# Design review: a nanobody against a Caudoviricetes HNH endonuclease

Target HNH endonuclease, possibly a single domain: MIEVWRTIAEFPMYEIEKTSKRIRNTHTKRILKPNKPHMYGLRKDFKYYMRSANILHADTFIRPHDDGSLWRTVPEFENYEMNEDGEVRHKRSLRKLFKMWYGNVDCVNFWRDGKTHTRSVSPLLRKIWSEEAA

Starting nanobody: QVQLVESGGGVVQPGRSLRLSCAASGFFSRILWMGWYRQAPGKQRELVARIFSDGSSTNYADSVKGRFTISRDNSKNTMYLQMNSLKPEDTAVYYCAALLANYGGLFYKYWGQGTQVTVSS

The two are predicted to dock like this:
């Protein structure tokens, strides 16, 4: 298994691994311990910042090669976007939501205001990607 | 096995009309949308028009609005693209595309082989 480490642009003292999303010091190669799942304390300019490994990974490995024009904001769920193929992802982390089979329709769960909101994919895809899209 | 079968391409003079057809067949549970993309020499493939499963929700490229009309036969898995007032810049290979669900609820995009439309004097 070949590890791929790349410098985190915002925090050049650290690197992130492509598959595991582990974070290490660039010089010492010491693996950092997360403060809580996926959350790391990183230092820059003598200050301490909390950052999501999921967001740093997206910014380092995905977003430089991503075509944002293929994704549109989901109405009512501003942190999410949908492509023309009905895939839904979180805007910051770029993690895709799992589709569920519920009542013979494909659904996704949105997280908003501390609650899960379930929506059918087909009507949402139509709303977002037809001329009626807001 | 899914097949998209296109027809209706050809060579026409500017200002004339063509009608493209595409039929979907094979093993799938439902159609999410069907549409037409085109690719001109030296350009990237672009969406031309799309019609959704309700048969009335549509999306058109700005360059074809008012000239092209996409429609569906509700009794068939067939869609049509009526292309009026054709211009030389409409010259391209036109591809039928469809987003289909399998019986497991997964979505897949399928493509036809393409049909040439040439608009020239």
């Amino acid at each position: 298994m070949i590890e791929v480490w790349r410098t985190i642009a915002e925090f050049p003292m650290y690197e992130i691994e492509k598959t595991s999303k582990r974070i290490r010091n660039t010089h010492t190669k010491r693996i950092l311990k997360p403060n809580k799942p996926h959350m790391y304390g990183l230092r820059k300019d003598f200050k301490y910042y909390m950052r999501s490994a999921n967001i740093l990974h997206a910014d380092t490995f995905i977003r430089p090669h991503d075509d944002g024009s293929l994704w549109r904001t989901v109405p009512e769920f501003e942190n999410y976007e949908m492509n023309e193929d009905g895939e839904v992802r979180h805007k910051r982390s770029l993690r895709k939501l799992f589709k569920m089979w519920y009542g013979n329709v494909d659904c996704v769960n949105f997280w908003r205001d501390g609650k899960t909101h379930t929506r059918s994919v087909s009507p949402l895809l139509r709303k977002i990607w037809s001329e009626e899209a807001a | 096995q899914v097949q998209l079968v296109e027809s209706g391409g050809g060579v026409v003079q500017p200002g004339r009309s063509l009608r493209l057809s595409c039929a979907a067949s094979g093993f799938f549970s439902r159609i999410l949308w069907m549409g037409w993309y085109r690719q001109a020499p030296g350009k990237q493939r672009e969406l031309v028009a799309r019609i959704f499963s309700d048969g009335s929700s549509t999306n058109y490229a700005d360059s074809v609005k008012g000239r092209f009309t996409i429609s569906r036969d509700n009794s068939k898995n067939t869609m049509y693209l009526q292309m009026n007032s054709l211009k030389p810049e409409d010259t391209a290979v036109y591809y039928c595309a469809a987003l289909l669900a399998n019986y497991g609820g997964l979505f897949y995009k399928y493509w036809g082989q393409g049909t040439q439309v040439t608009v020239s004097s």

The target site has an acidic loop at Glu84 and Asp85, a helix bearing Ser122, Leu125, Arg126 and Trp129, and a stretch from Lys99 to Asp106. The nanobody meets the acidic loop with Trp33, Tyr37, Arg50, Leu99 and Lys109, lays CDR2 against the helix, and reaches the third patch with Arg30 and Phe107.

All structures and binding effects here are computed, and none is measured. Numbering is sequential along each chain, with no antibody scheme, and every mutation is in the binder.

## CDR2, CDR3 and the charged patches

The first variant has aspartate in place of Ser53 in CDR2, with serine in place of Ala101 and threonine in place of Phe107 in CDR3. It ranks about level with the start and is not kept. Asp53 turns a hydrogen bond with target Arg126 into a salt bridge and also bonds to target Ser122, while Ser101 gains a hydrogen bond to target Asp106. Thr107 trades the ring's broad packing for a hydrogen bond to target Lys99, and binder Arg30 loses its salt bridge to Asp106. Gains and losses may cancel.

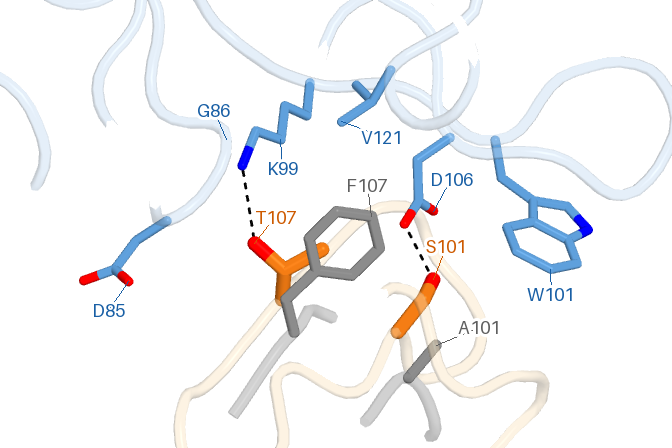
Threonine in place of Phe107 and serine in place of Ala101, with old side chains gray, new ones orange, and target residues including Lys99 and Asp106 blue. Dashes in these pictures mark polar contacts in a single prediction; the text goes by what most predictions agree on, which may be fewer bonds.

With glutamine in place of Asp54 and lysine in place of both Asn59 and Leu99, the nanobody ranks far worse than the start and has no reliable pose. Originally, Asp54 pairs with target Arg126, Asn59 only grazes the target, and Leu99 rests against target Asp85. Losing the charge pair or the packing could be responsible.

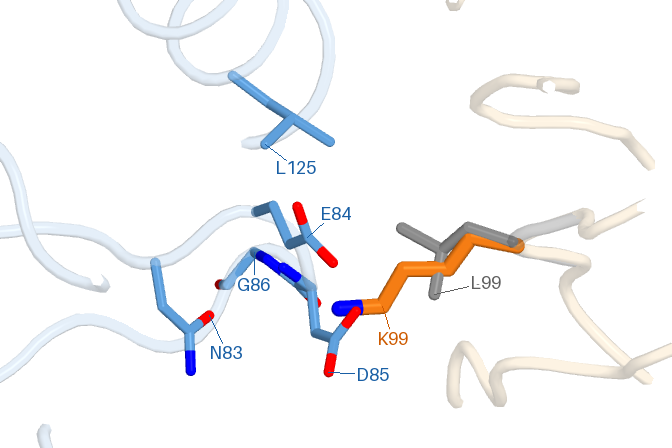
Lysine in place of binder Leu99, with target Glu84, Asp85 and Leu125.

## Around the acidic loop and the helix

Asparagine in place of Arg50, phenylalanine in place of Asn59 and valine in place of Gly105 give much weaker predicted binding, with no dependable placement. Asn59 and Gly105 make only marginal contact at the start, whereas Arg50 in CDR2 forms a salt bridge with target Glu84. A short, neutral asparagine cannot replace that bridge, making it the likeliest cause.

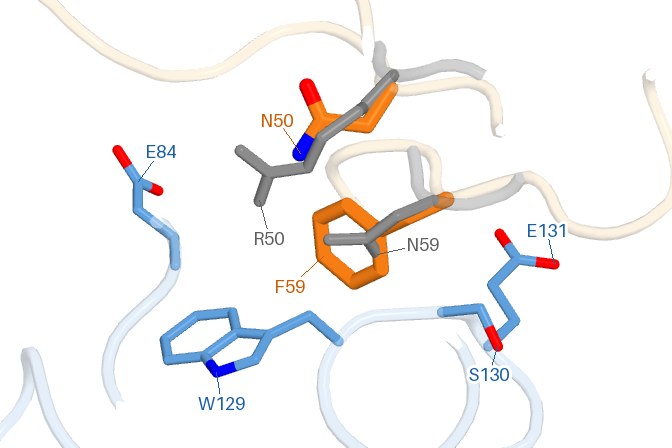
Asparagine in place of Arg50 and phenylalanine in place of Asn59, with target Glu84 and Trp129.

The next variant carries histidine in place of Trp33 in CDR1 and tyrosine in place of Lys109 in CDR3. It ranks far worse, and its pose is uncertain. Trp33 normally hydrogen-bonds to the backbone of target Glu84, while Lys109 pairs with both acids of that loop. A smaller ring and a lost positive charge may loosen both holds.

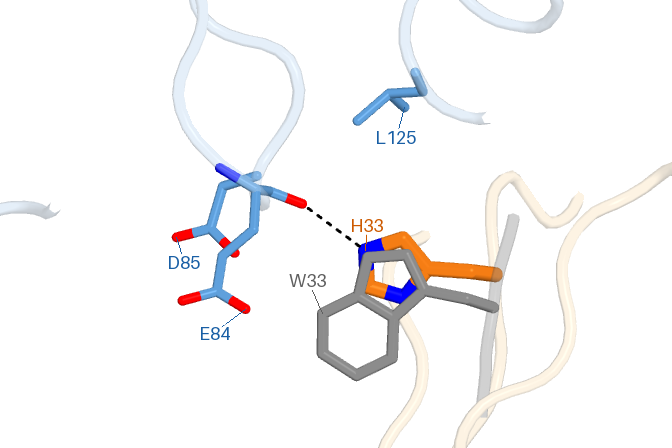
Histidine in place of Trp33, with target Glu84, Asp85 and Leu125.

A variant with tyrosine in place of Arg30, valine in place of Phe52 and aspartate in place of Leu99 is predicted to bind far more weakly. No convincing complex emerges, but the starting contacts suggest reasons. Tyrosine cannot keep the salt bridge to target Asp106, valine offers less surface than the ring lying on target Leu125, Arg126, Trp129 and Ser130, and aspartate would bring a like charge beside target Asp85.

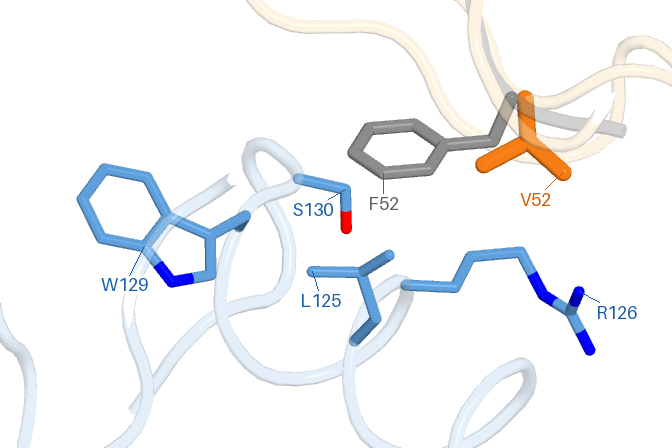
Valine in place of Phe52, with target Leu125, Arg126, Trp129 and Ser130.

Within CDR2, histidine in place of Arg50, alanine in place of Ser53 and glutamine in place of Thr58 rank far worse, leaving the pose unresolved. Mostly neutral histidine is probably a poor partner for target Glu84, and alanine lacks the hydroxyl that bonds to target Arg126. Thr58 meets target Glu131 backbone to backbone, so its side chain's role is unclear.

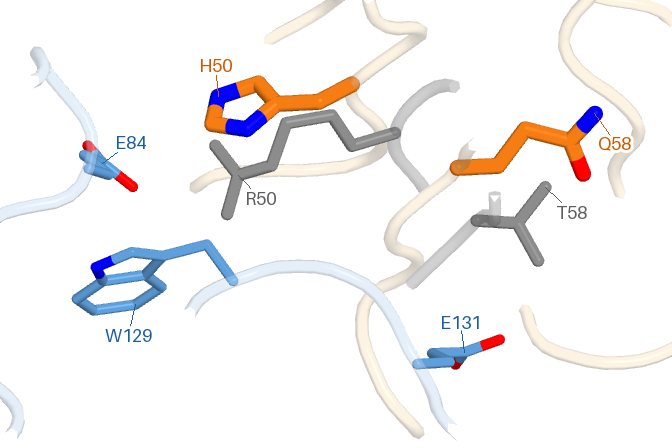
Histidine in place of Arg50 and glutamine in place of Thr58, with target Glu84, Trp129 and Glu131.

Histidine in place of Arg30 comes next, with lysine in place of Arg50 and asparagine in place of Thr58. Predicted binding is much weaker than for the start, with no trustworthy pose. Lysine keeps the charge facing target Glu84, so arginine's reach and shape may matter. The loss of Arg30's bridge to target Asp106, or the change at binder position 58, could also contribute.

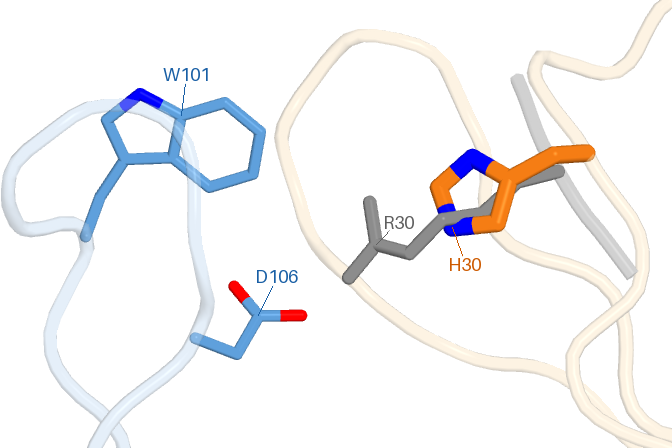
Histidine in place of Arg30, with target Trp101 and Asp106.

## CDR1 and the end of CDR3

Arginine in place of Ser29, aspartate in place of Ser53 and arginine in place of Lys109 give a variant predicted to bind far more tightly. It becomes the best design so far, and all three mutations carry forward. Where Ser29 has no lasting contact, Arg29 lies against target Trp101 and pairs with target Asp106, a setting suited to its flat, charged tip. Asp53 again engages target Ser122 and Arg126, and Arg109 keeps both bridges to the acidic loop.

Binder Arg30 moves from target Asp106 to the backbone of target Asn104, while target Glu84 loses its hydrogen bond from Tyr37 and its packing with Arg50. The new charge pairs plausibly outweigh these losses, though no mutation is tested alone.

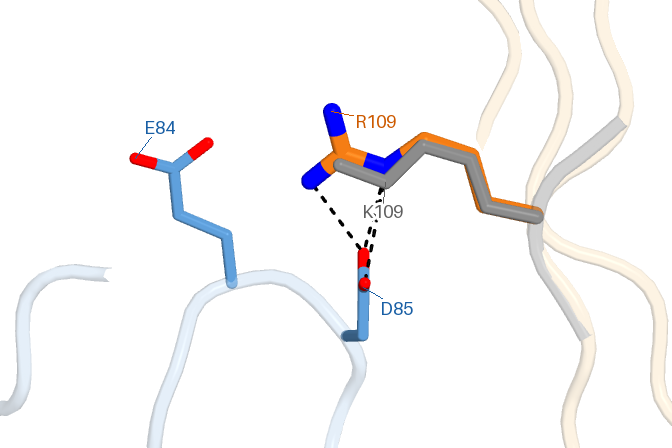
Arginine in place of Lys109, with target Glu84 and Asp85.

On that background, phenylalanine in place of Arg29 and lysine in place of Arg109 rank worse. Phe29 still contacts target Trp101 but cannot pair with target Asp106, and binder Leu32 comes away from target Ser122. Since Lys109 retains both salt bridges, the missing charge at position 29 seems the likelier explanation.

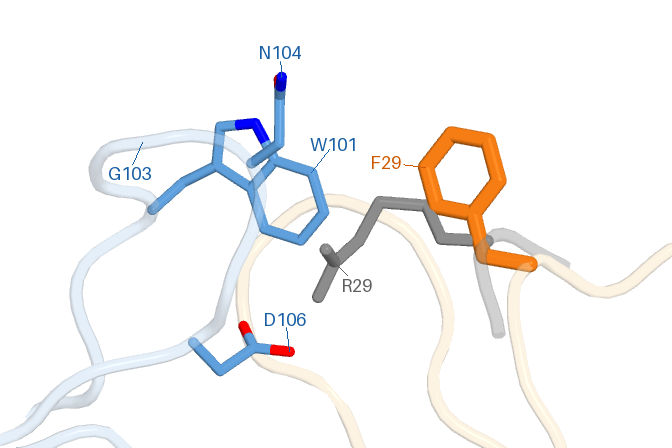
Phenylalanine in place of Arg29, with target Trp101 and Asp106.

## CDR3 and its neighbours at the acidic loop

Histidine in place of Leu99, threonine in place of Gly105 and phenylalanine in place of Leu106 rank far worse than the best design so far. His99 keeps the packing on target Asp85 and adds a hydrogen bond to its backbone. Thr105 and Phe106 settle against target Phe98 and Arg63, respectively, where their predecessors hardly reach the target. Binder Leu32 loses contact with target Ser122, but the contacts do not explain so large a drop.

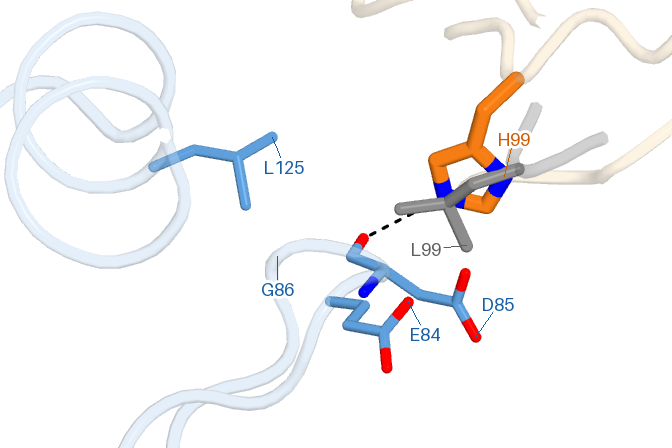
Histidine in place of Leu99, with target Glu84, Asp85 and Gly86.

With serine in place of Arg30 and threonine in place of Phe107, the nanobody is predicted to bind more weakly. Ser30 gives up the hold on target Asn104, and binder Leu32 again leaves target Ser122. Thr107 hydrogen-bonds to the target's Lys99 and Asp85 backbone but forfeits the ring's packing against target Gly86, Lys99, Asp106 and Val121. The added polar bonds apparently do not cover the losses.

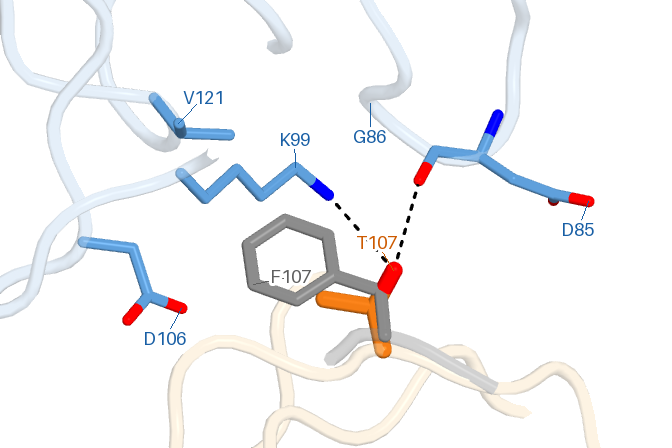
Threonine in place of Phe107, with target Asp85, Lys99, Asp106 and Val121.

Pairing serine in place of Arg30 with asparagine in place of Leu99 ranks far worse and yields no credible pose. The original residues touch target Asn104 and Asp85, respectively. Leucine's nonpolar shape may fit beside the acidic loop better than a polar group does, although it is never replaced alone.

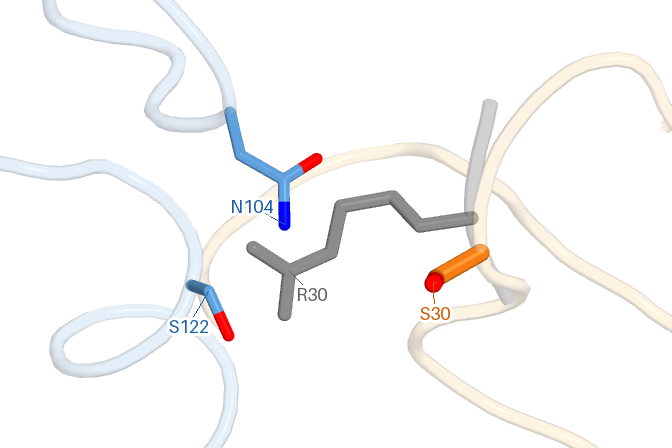
Serine in place of Arg30, with target Asn104 and Ser122.

Glutamate in place of Gly104 and serine in place of Arg109 greatly weaken predicted binding, and the nanobody cannot be placed with confidence. Serine cannot reproduce arginine's bridges to target Glu84 and Asp85. Gly104 only brushes target Trp101, but glutamate adds bulk and charge that CDR3 may not accommodate.

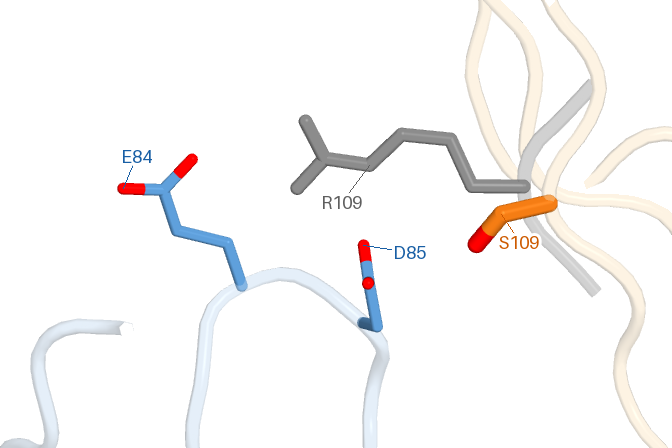
Serine in place of Arg109, with target Glu84 and Asp85.

Another variant has tryptophan in place of Asp53, glutamate in place of Ser57 and tyrosine in place of Arg109. It ranks far worse, with no settled pose. Ser57 makes little contact beforehand, but the aromatic residues remove the charges that pair with target Arg126 and the acidic loop, probably weakening both patches at once.

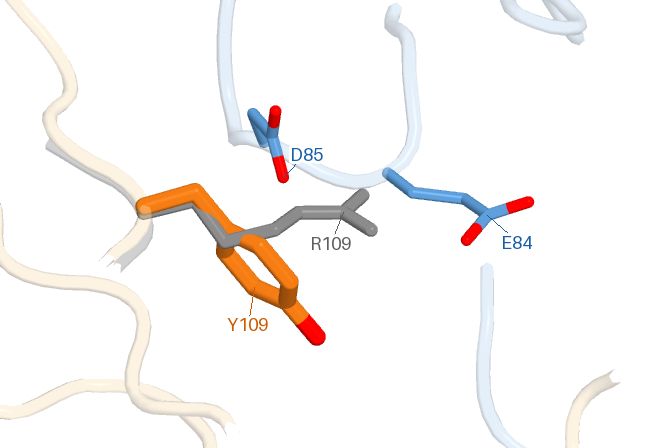
Tyrosine in place of Arg109, with target Glu84 and Asp85.

## The surfaces near target Asn104 and Asn54

With phenylalanine in place of Arg30 in CDR1 and aspartate in place of Asn102 in CDR3, the variant is predicted to bind more tightly. Both mutations are kept in the new best design so far. Phe30 preserves the packing against target Asn104 without arginine's hydrogen bond, and position 102 has no steady contact before or after.

Elsewhere, binder Arg50 gains a hydrogen bond to the backbone of target Trp129, Ser57 leans on target Arg126, and the Gly104 backbone bonds to target Asn54. The benefit may come indirectly from small loop adjustments, and neither mutation can take sole credit.

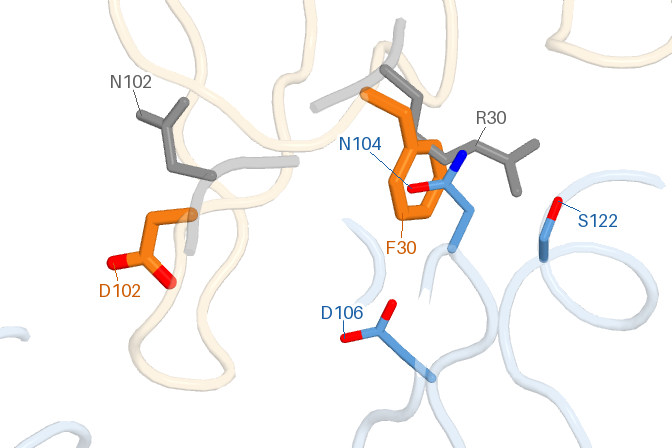
Phenylalanine in place of Arg30 and aspartate in place of Asn102, with target Asn104, Asp106 and Ser122.

Threonine in place of Asp53, asparagine in place of Gly105 and phenylalanine in place of Leu106 rank far worse than that design. Thr53 loses the bonds to target Ser122 and Arg126, Phe106 loses leucine's packing against target Asn54 and Ile55, and Asn105 remains peripheral. The pose shifts, and binder Arg29, Phe30 and Leu32 each lose a contact, suggesting that the disturbance spreads to CDR1.

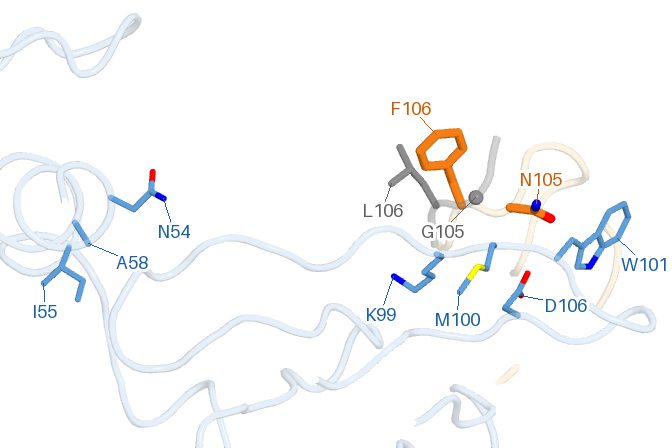
Asparagine in place of Gly105 and phenylalanine in place of Leu106, with target Asn54, Ile55, Lys99 and Trp101.

## The whole interface

The best design overall carries Arg29, Phe30, Asp53, Asp102 and Arg109. It ranks far better than the start, and its interface is predicted with confidence.

Final nanobody: QVQLVESGGGVVQPGRSLRLSCAASGFFRFILWMGWYRQAPGKQRELVARIFDDGSSTNYADSVKGRFTISRDNSKNTMYLQMNSLKPEDTAVYYCAALLADYGGLFYRYWGQGTQVTVSS

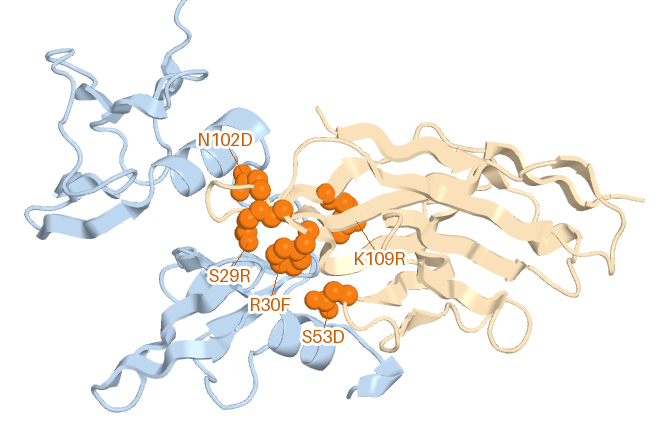
The final complex, with the target pale blue, the binder pale orange and side chains that differ from the start as orange spheres.

The predictions favor a binder that answers each charged patch: Arg50 and a positive residue at 109 facing the target's acidic loop, Asp53 and Asp54 facing target Arg126, and Arg29 against target Trp101 and Asp106. They also favor keeping Trp33 and Leu99 at the acidic loop, Phe52 on the helix, Phe107 against target Lys99 and Val121, and Leu106 against target Asn54 and Ile55. With Arg29 present, binder position 30 can be aromatic.

The predictions disfavor variants that neutralize those salt bridges, shrink the aromatic side chains, make binder position 99 polar or charged, or enlarge Gly104 and Gly105. Extra hydrogen bonds do not guarantee a better rank. Because every variant combines mutations, each preference at a single position remains an inference.